A nanobody against a bacterial germin

The starting design was a nanobody set against a bacterial germin, touching it with all three CDR loops and part of its framework.

Target sequence: MKIIKNGTQPYIKEQLKDYFTGDVGLDMLFEADEPSNVSFGHVNFMPESRTKWHTHPRGQILIVTSGQGYIQIEGEDKEYIKCGDIVWIDANEKHWHGATKTTKMSHIAIQENKNGNNVTWLEEVSNQEYLL

Starting nanobody: QVQLQESGGGLVQAGGSLRLSCAASGTILSKNQVGWYRQAPGKEREFVATIPPFGFINYADSVKGRFTISRDNAKNTVYLQMNSLKPEDTAVYYCAVWVLGRAGDPYWGQGTQVTVSS

Folding the sequences together gives this model.
């Protein structure tokens, strides 16, 4: 059994600037031992901040832990998500997620490695796209 | 253009060590996920190790404790230190990079041959 204690890991911010827009930080990372391929991150978004467009080869689970945010699948309408919501994103679906214009959002992200990779990062979500 | 060039392969006796290098042009390796993969004759290409721009380094079970992936950002180069080599490690080793903003498969290098004699 492993317990990952909250508040015991370094806060990661600078390394995220190429993958996220705006003020985003990561305060908890975990990767399961074999035979599992699961990895876990707890991500904190300031207002207007968000991911770039991206895909996951084995899909992704988001669990909103505080605040309010958005998620959008390419070609679909933006969807509102809030604390307590769980989102399943299918394998290779191009998407982004982040906070609302005026509120913070935090979520757990859970994904699986496929051949050592769990994500493909794509283009930035423009302010125009974000506000639609 | 993204180009990857592997080097450092060769013939080595079992129990020996090699250090592979993957040098890149056209992309910054420290900003991307980079990996080592290998392919033995008649087999599918298999995962060896990955180093992300942030987060955890990942290893295949077969190489854990023997291989170490690392990065030299000043040289735009990723390394694979291979220790305690076994005949089963014999393969062509490939470097791969998932370039930020590019959909689809990673870019691949041309490969470097590693041969471990018993």
């Amino acid at each position: 059994m492993k317990i990952i204690k909250n508040g015991t890991q370094p806060y990661i911010k600078e390394q995220l600037k190429d993958y996220f827009t705006g003020d985003v930080g990561l305060d908890m990372l975990f990767e399961a031992d074999e035979p599992s391929n699961v990895s876990f991150g707890h991500v904190n978004f300031m207002p207007e901040s968000r991911t770039k467009w991206h895909t996951h080869p084995r899909g992704q689970i988001l669990i909103v832990t505080s605040g309010q945010g958005y998620i959008q699948i390419e070609g679909e309408d933006k969807e509102y998500i809030k604390c307590g919501d769980i989102v399943w994103i299918d394998a290779n679906e191009k998407h982004w997620h982040g906070a609302t214009k005026t509120t913070k959002m935090s979520h757990i992200a859970i994904q699986e490695n496929k051949n050592g990779n769990n994500v493909t990062w794509l283009e930035e979500v423009s302010n125009q796209e974000y506000l639609l | 253009q993204v180009q990857l060039q592997e080097s450092g392969g060769g013939l080595v006796q079992a129990g020996g060590s090699l250090r592979l290098s993957c040098a890149a042009s056209g992309t910054i390796l420290s900003k991307n996920q980079v990996g080592w993969y290998r392919q033995a004759p008649g087999k599918e290409r298999e995962f060896v190790a990955t180093i992300p721009p942030f987060g955890f380094i990942n290893y295949a079970d077969s190489v854990k404790g023997r291989f170490t992936i690392s990065r030299d950002n000043a040289k735009n180069t990723v390394y694979l230190q291979m220790n305690s080599l076994k005949p089963e490690d014999t393969a062509v080793y490939y470097c791969a990079v998932w370039v930020l903003g590019r959909a689809g498969d990673p870019y691949w290098g041309q490969g470097t041959q590693v041969t471990v004699s018993s």

Residues are numbered sequentially along each chain, not by an antibody scheme. All structures and effects described here are a model's predictions and have not been verified by experiment.

The nanobody's Lys31, Pro53, Phe54 and Leu100 gathered around the target's Tyr19, while its Phe56 and Asn58 met the strand bearing target Leu29 to Glu31. Its Gln33, Tyr37, Phe47, Thr50 and Trp98 lay against the target loop from Asn115 to Asn117. Each mutant was made from, and compared with, the best design so far, called the template. Mutated residues always belong to the nanobody, and the residues they contact to the target.

The first mutant, G104S, replaced a CDR3 glycine that had no steady contact. It was predicted to leave binding essentially unchanged and was not kept. The serine only grazed Thr120. Some contacts elsewhere lapsed at no apparent cost, including a backbone hydrogen bond from nanobody Gly101 to target Trp121.

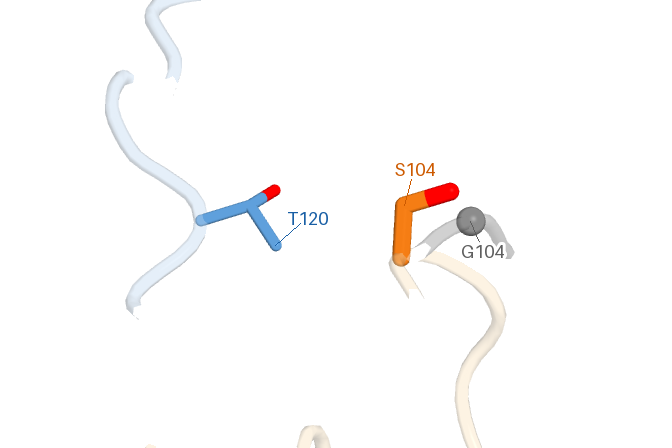
G104S beside target Thr120, with the old side chain in gray, the new one in orange and target residues in blue. Here and below, any dashes link polar atoms that lie close in one sampled model; some don't hold up in repeat predictions, and the text doesn't count them.

P53T/L100M changed a CDR2 proline resting on Tyr19 and a CDR3 leucine touching Asp18, Tyr19 and Trp121. The pair was predicted to weaken binding. The model could not place this mutant reliably, and either mutation might have been responsible.

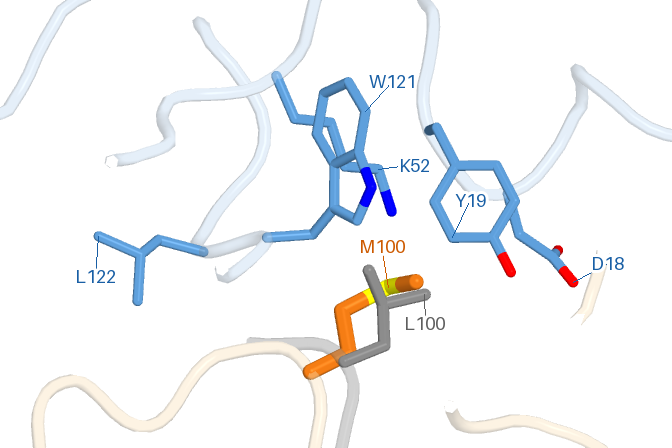
L100M with target Asp18, Tyr19, Lys52, Trp121 and Leu122.

P53T alone then replaced the proline on Tyr19. It too was a poorer predicted binder, with no dependable pose, so this mutation could suffice to explain the previous result. Proline restrains the backbone and offers a nonpolar ring to an aromatic neighbor, and threonine may have done neither job as well.

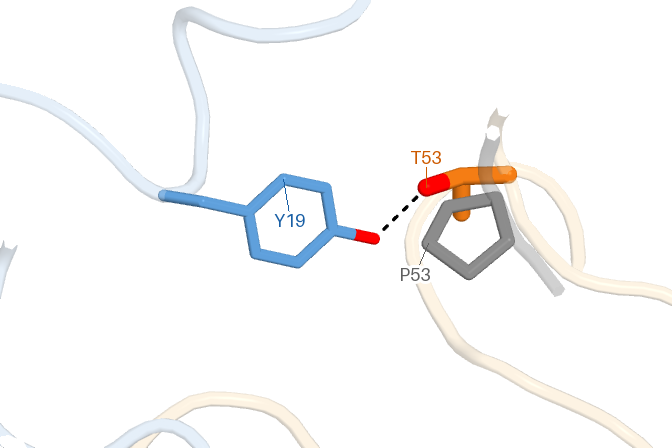
P53T next to target Tyr19.

In N32L/N58R, the first asparagine had only brushed Tyr19, and the second had donated a hydrogen bond to Glu31. The mutant was predicted to stabilize the complex and became the template. Leu32 remained marginal, whereas Arg58 formed a salt bridge with Glu31 and reached Asn113 and Gly116. Nanobody Leu100 slipped off target Asp18. A long, positive side chain beside the glutamate was the likelier source of the gain, though neither mutation was tried alone.

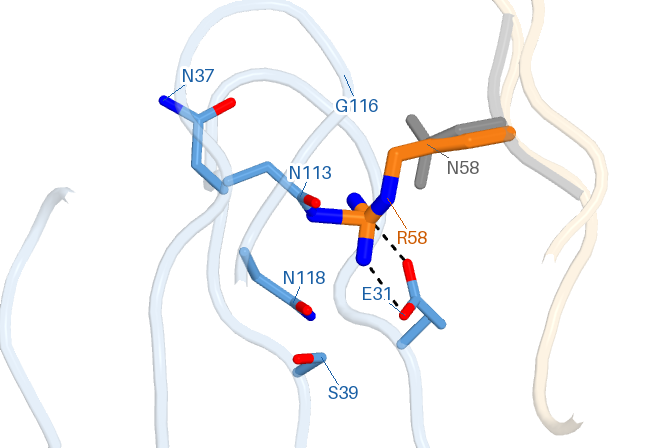
N58R among target residues including Glu31, Asn113 and Gly116.

K31L/G55P altered a glycine lying just within reach of Leu29 and a lysine that formed a salt bridge with Asp18 and a backbone hydrogen bond to Tyr19. It was predicted to be severely damaging, and no credible pose emerged. Leucine cannot pair with a charge, and proline may have distorted CDR2, but the two effects could not be separated.

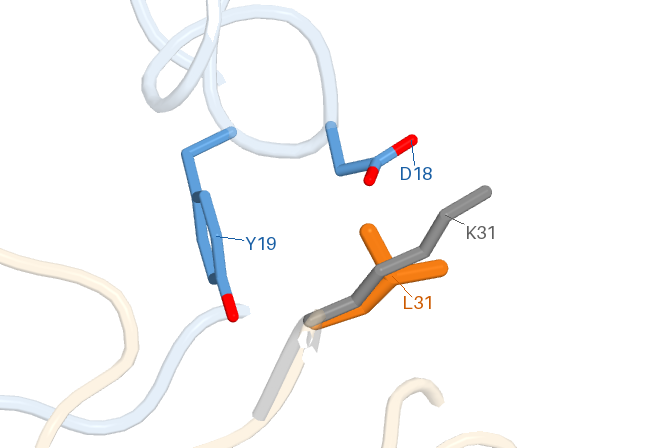
K31L overlaid on the template's pose, with target Asp18 and Tyr19.

R58K exchanged the arginine that contacted Glu31, Asn113 and Gly116 for another positive residue. The swap was predicted to be tolerated, without gain, and arginine stayed. Lysine lay against Glu31 and Asn113 with no salt bridge, suggesting that reach and overall charge mattered more than an exact pairing.

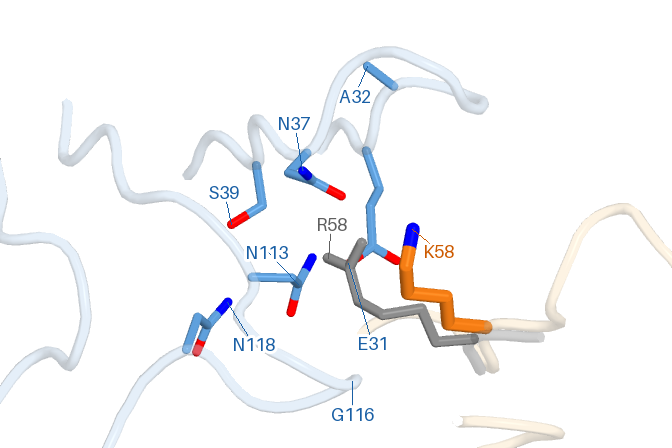
R58K with target residues including Glu31, Asn113 and Gly116.

F54L removed the ring nestled among Gln15, Leu16, Tyr19 and Leu26. This was predicted to destabilize the complex greatly, and the pose became uncertain. Leucine is also hydrophobic, so the site probably required the size and flat face of an aromatic ring.

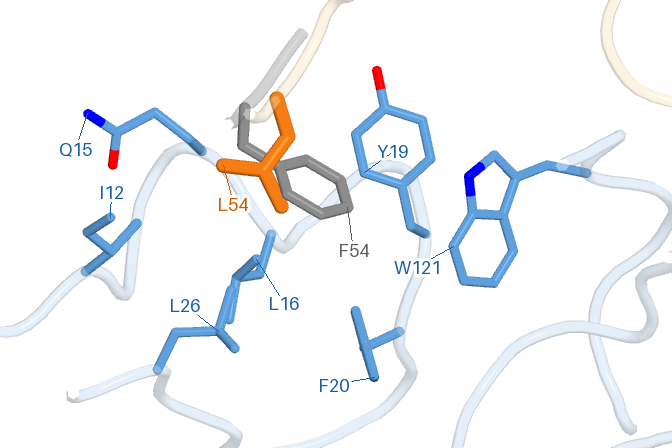
F54L amid target residues including Gln15, Leu16, Tyr19 and Leu26.

F54Y/L100H changed the same phenylalanine, along with the leucine now touching Tyr19 and Trp121. Predicted binding was about the same, and the template stood. Tyr54 still contacted Leu16, Tyr19 and Leu26. His100 lay against Asp18, Tyr19 and Trp121 and made hydrogen bonds to Lys52 and the Asp18 backbone. Those bonds may merely have repaid the cost of shedding water, or the two mutations may have offset each other.

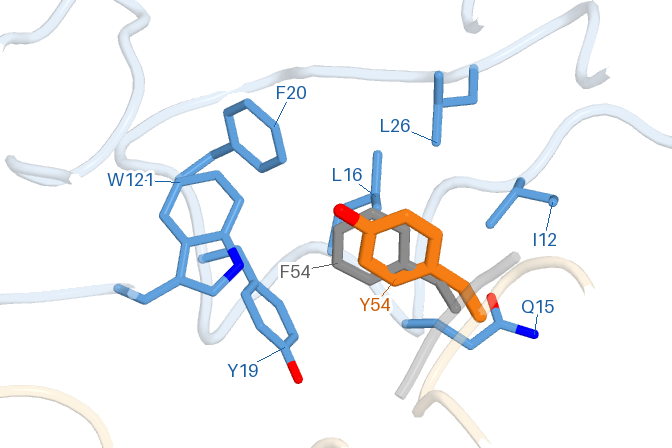
F54Y with target residues including Leu16, Tyr19 and Leu26.

P53W put tryptophan in place of the proline against Tyr19. The result was a far poorer predicted binder with no settled pose. Since the much smaller threonine was also unfavorable, the loss of proline's shape probably mattered, perhaps compounded here by crowding.

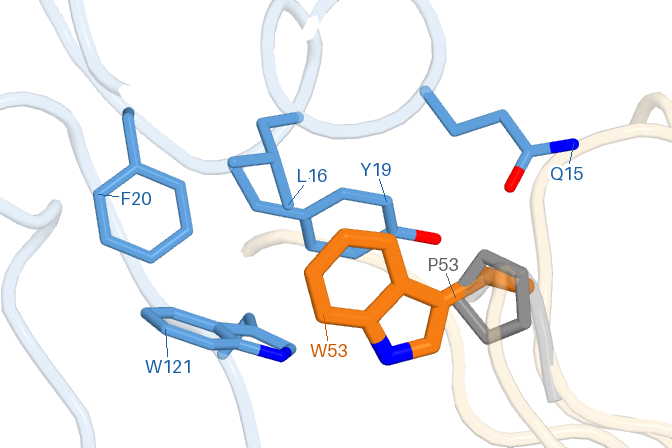
P53W near target Gln15, Leu16, Tyr19, Phe20 and Trp121.

K31F/P53L replaced both the lysine paired with Asp18 and the proline on Tyr19. Binding was predicted to weaken sharply, and the nanobody could not be positioned with confidence. This agreed with earlier mutants at both positions, without showing which loss cost more.

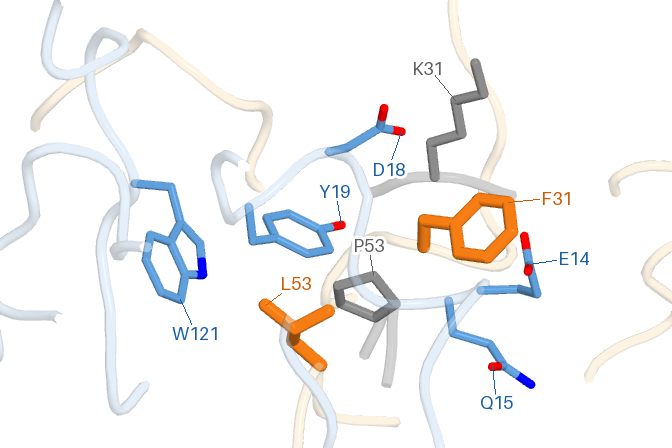
K31F/P53L with target Glu14, Gln15, Asp18, Tyr19 and Trp121.

F54L/A103L combined removal of the ring beside Leu16 and Tyr19 with enlargement of an alanine that skimmed Leu122. It was predicted to be highly damaging and gave no reliable pose. F54L alone had done likewise, so the second leucine evidently offered no rescue.

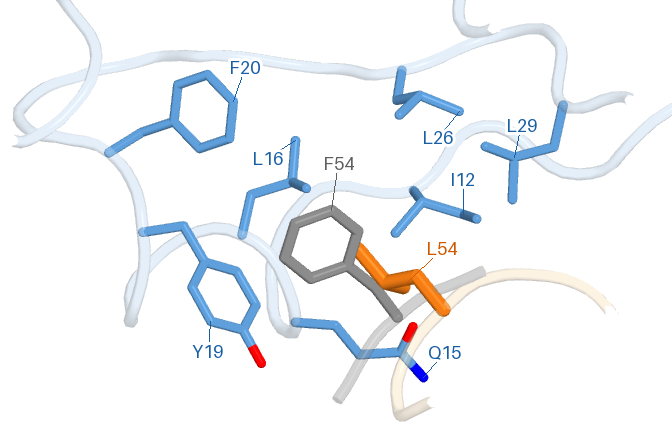
F54L with target residues including Leu16, Tyr19, Leu26 and Leu29.

L32R/F54E introduced charges at the leucine on the fringe of Tyr19 and at the phenylalanine between Leu16, Tyr19 and Leu26. A large destabilization of the complex was predicted, with no clear pose. Burying a carboxylate among nonpolar groups was a plausible cause, although the arginine may have contributed.

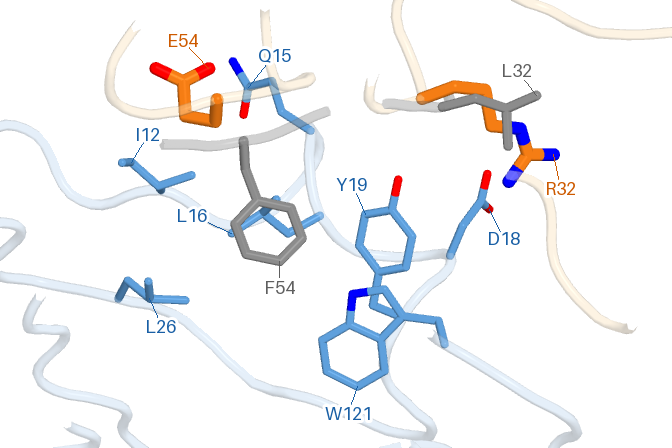
L32R/F54E with target residues including Leu16, Asp18, Tyr19 and Leu26.

F54W enlarged the ring that touched Gln15, Leu16, Tyr19 and Leu26. It was predicted to strengthen binding and was carried forward. Tryptophan kept those partners and added Phe20 and Trp121, while nanobody Leu100 regained target Asp18. The broader indole apparently filled a hydrophobic pocket that phenylalanine had only partly occupied.

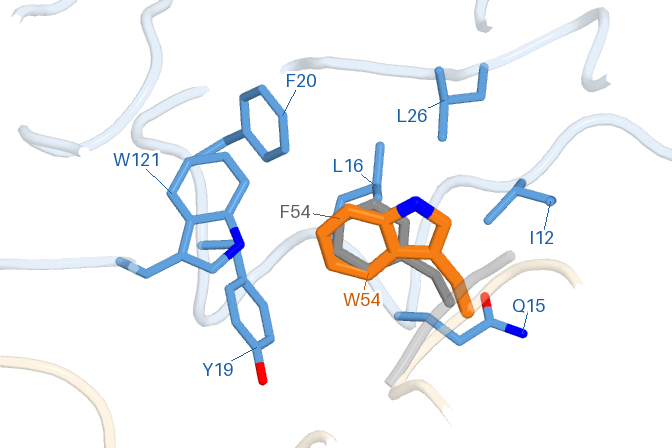
F54W with target residues including Leu16, Tyr19, Phe20, Leu26 and Trp121.

F56Y added a hydroxyl to the ring lying along Leu29, Phe30 and Glu31. This mutant was a better predicted binder and became the template. Tyrosine preserved the packing and made a hydrogen bond to the Leu29 backbone, probably gaining by satisfying an exposed polar group of the strand.

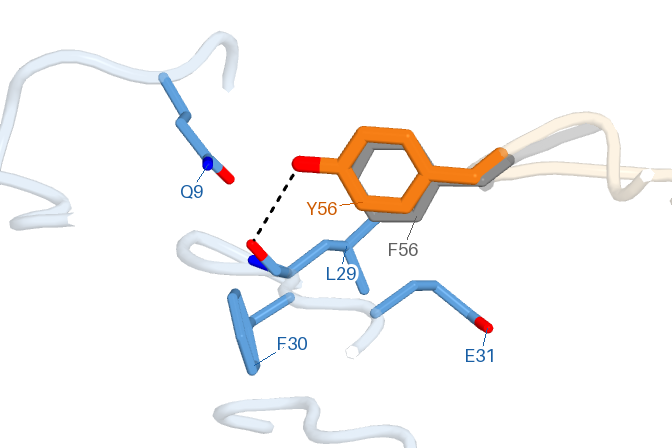
F56Y beside target Gln9, Leu29, Phe30 and Glu31.

T50D/Y56T changed the threonine resting on Gly116 and the new tyrosine along the Leu29 strand. The pair was predicted to destabilize the complex severely, leaving no trustworthy pose. Threonine was probably too short to cover the strand, and aspartate may have buried a charge against the loop. Either could have been decisive.

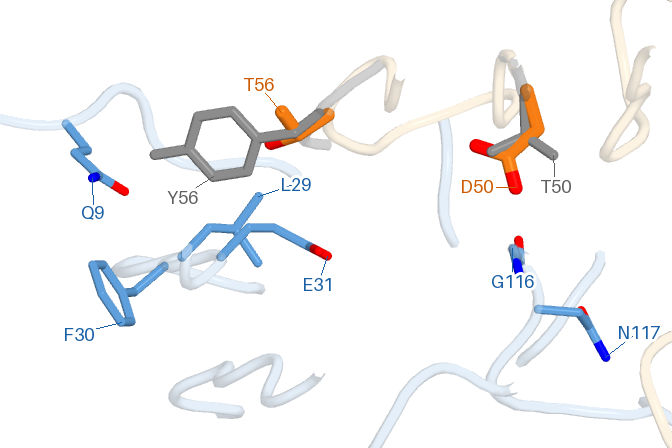
T50D/Y56T overlaid on the template's pose, with target residues including Leu29, Glu31 and Gly116.

Y56R alone replaced the tyrosine that covered Leu29 to Glu31 and bonded to the Leu29 backbone. It was predicted to weaken binding greatly, and no convincing pose was found. Despite the nearby glutamate, a flexible positive side chain seemed no substitute for an aromatic ring.

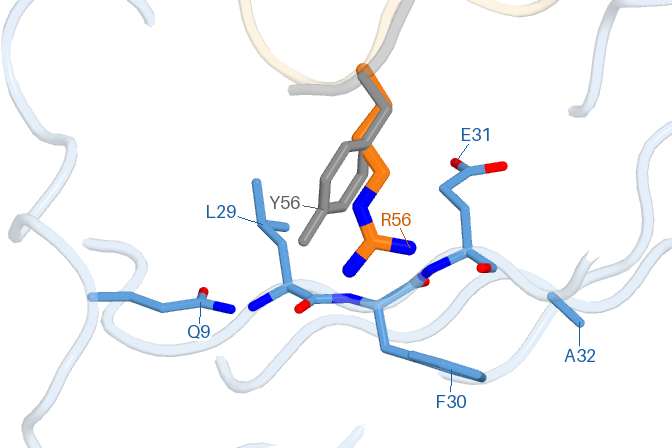
Y56R overlaid on the template's pose, with target Gln9 and Leu29 to Ala32.

T50V/G104S altered the threonine on Gly116 and the glycine at the edge of Thr120. The combination was predicted to be advantageous and was kept. Val50 packed against Gly116, and Ser104 stayed peripheral. Nanobody Tyr56 gained a hydrogen bond to Gln9 and Arg58 one to the Gly116 backbone, while Gln33 lost its bond to that backbone and Gly101 its bond to Trp121. G104S had been neutral on an earlier template, which pointed to valine, similar to threonine in shape but nonpolar, without proving its role.

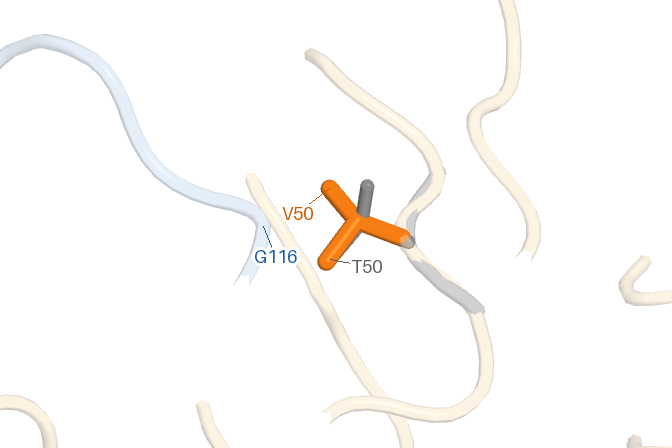
T50V against target Gly116.

W54K/R58T replaced the tryptophan in the pocket around Tyr19 and the arginine contacting Glu31, Asn113 and Gly116. This was a much poorer predicted binder, lacking a reliable pose. The loss of the ring fitted the earlier results at position 54, though shortening residue 58 and removing its charge may also have hurt.

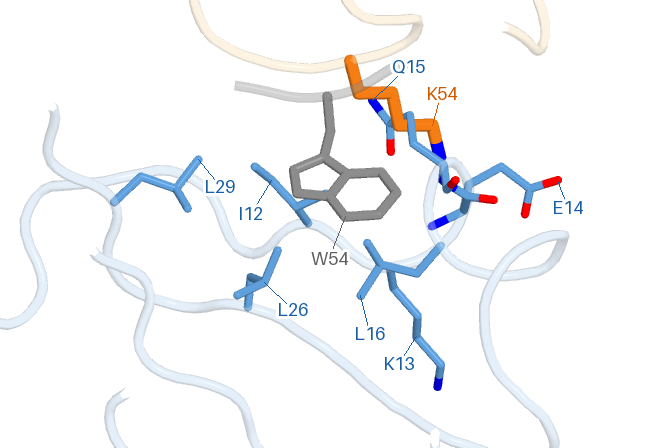
W54K overlaid on the template's pose, with target residues including Gln15, Leu16 and Leu26.

The best design overall carried N32L/T50V/F54W/F56Y/N58R/G104S. It was a far better predicted binder than the starting nanobody, and its interface was modelled with confidence.

Final nanobody: QVQLQESGGGLVQAGGSLRLSCAASGTILSKLQVGWYRQAPGKEREFVAVIPPWGYIRYADSVKGRFTISRDNAKNTVYLQMNSLKPEDTAVYYCAVWVLGRASDPYWGQGTQVTVSS

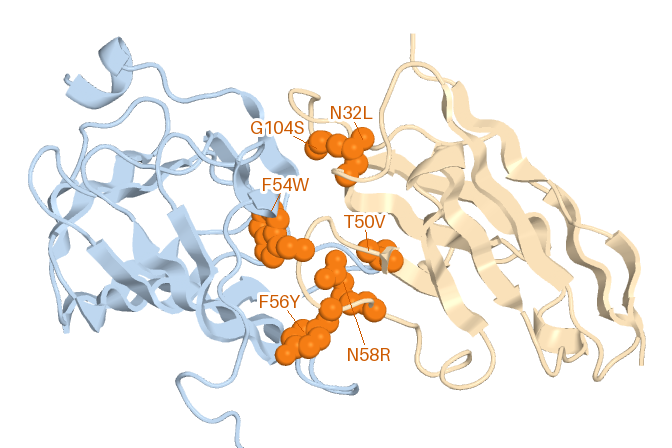
The final complex, with the target in pale blue, the nanobody in pale orange and side chains that differ from the start as orange spheres.

The predictions favored an interface built on CDR2. Nanobody position 54 called for a large aromatic residue, preferably tryptophan, in the target pocket lined by Leu16, Tyr19, Phe20, Leu26 and Trp121. Position 53 did best as proline against Tyr19, and position 56 as tyrosine, covering the Leu29 strand and bonding to its backbone. Less certainly, the predictions favored arginine or lysine at 58 near target Glu31, valine at 50 against target Gly116, and lysine at 31 paired with target Asp18. The framework contacts with the target's Asn115 loop persisted but were never varied. The changes to avoid, by these predictions, were replacing Pro53 and exchanging the rings at 54 or 56 for smaller or charged side chains.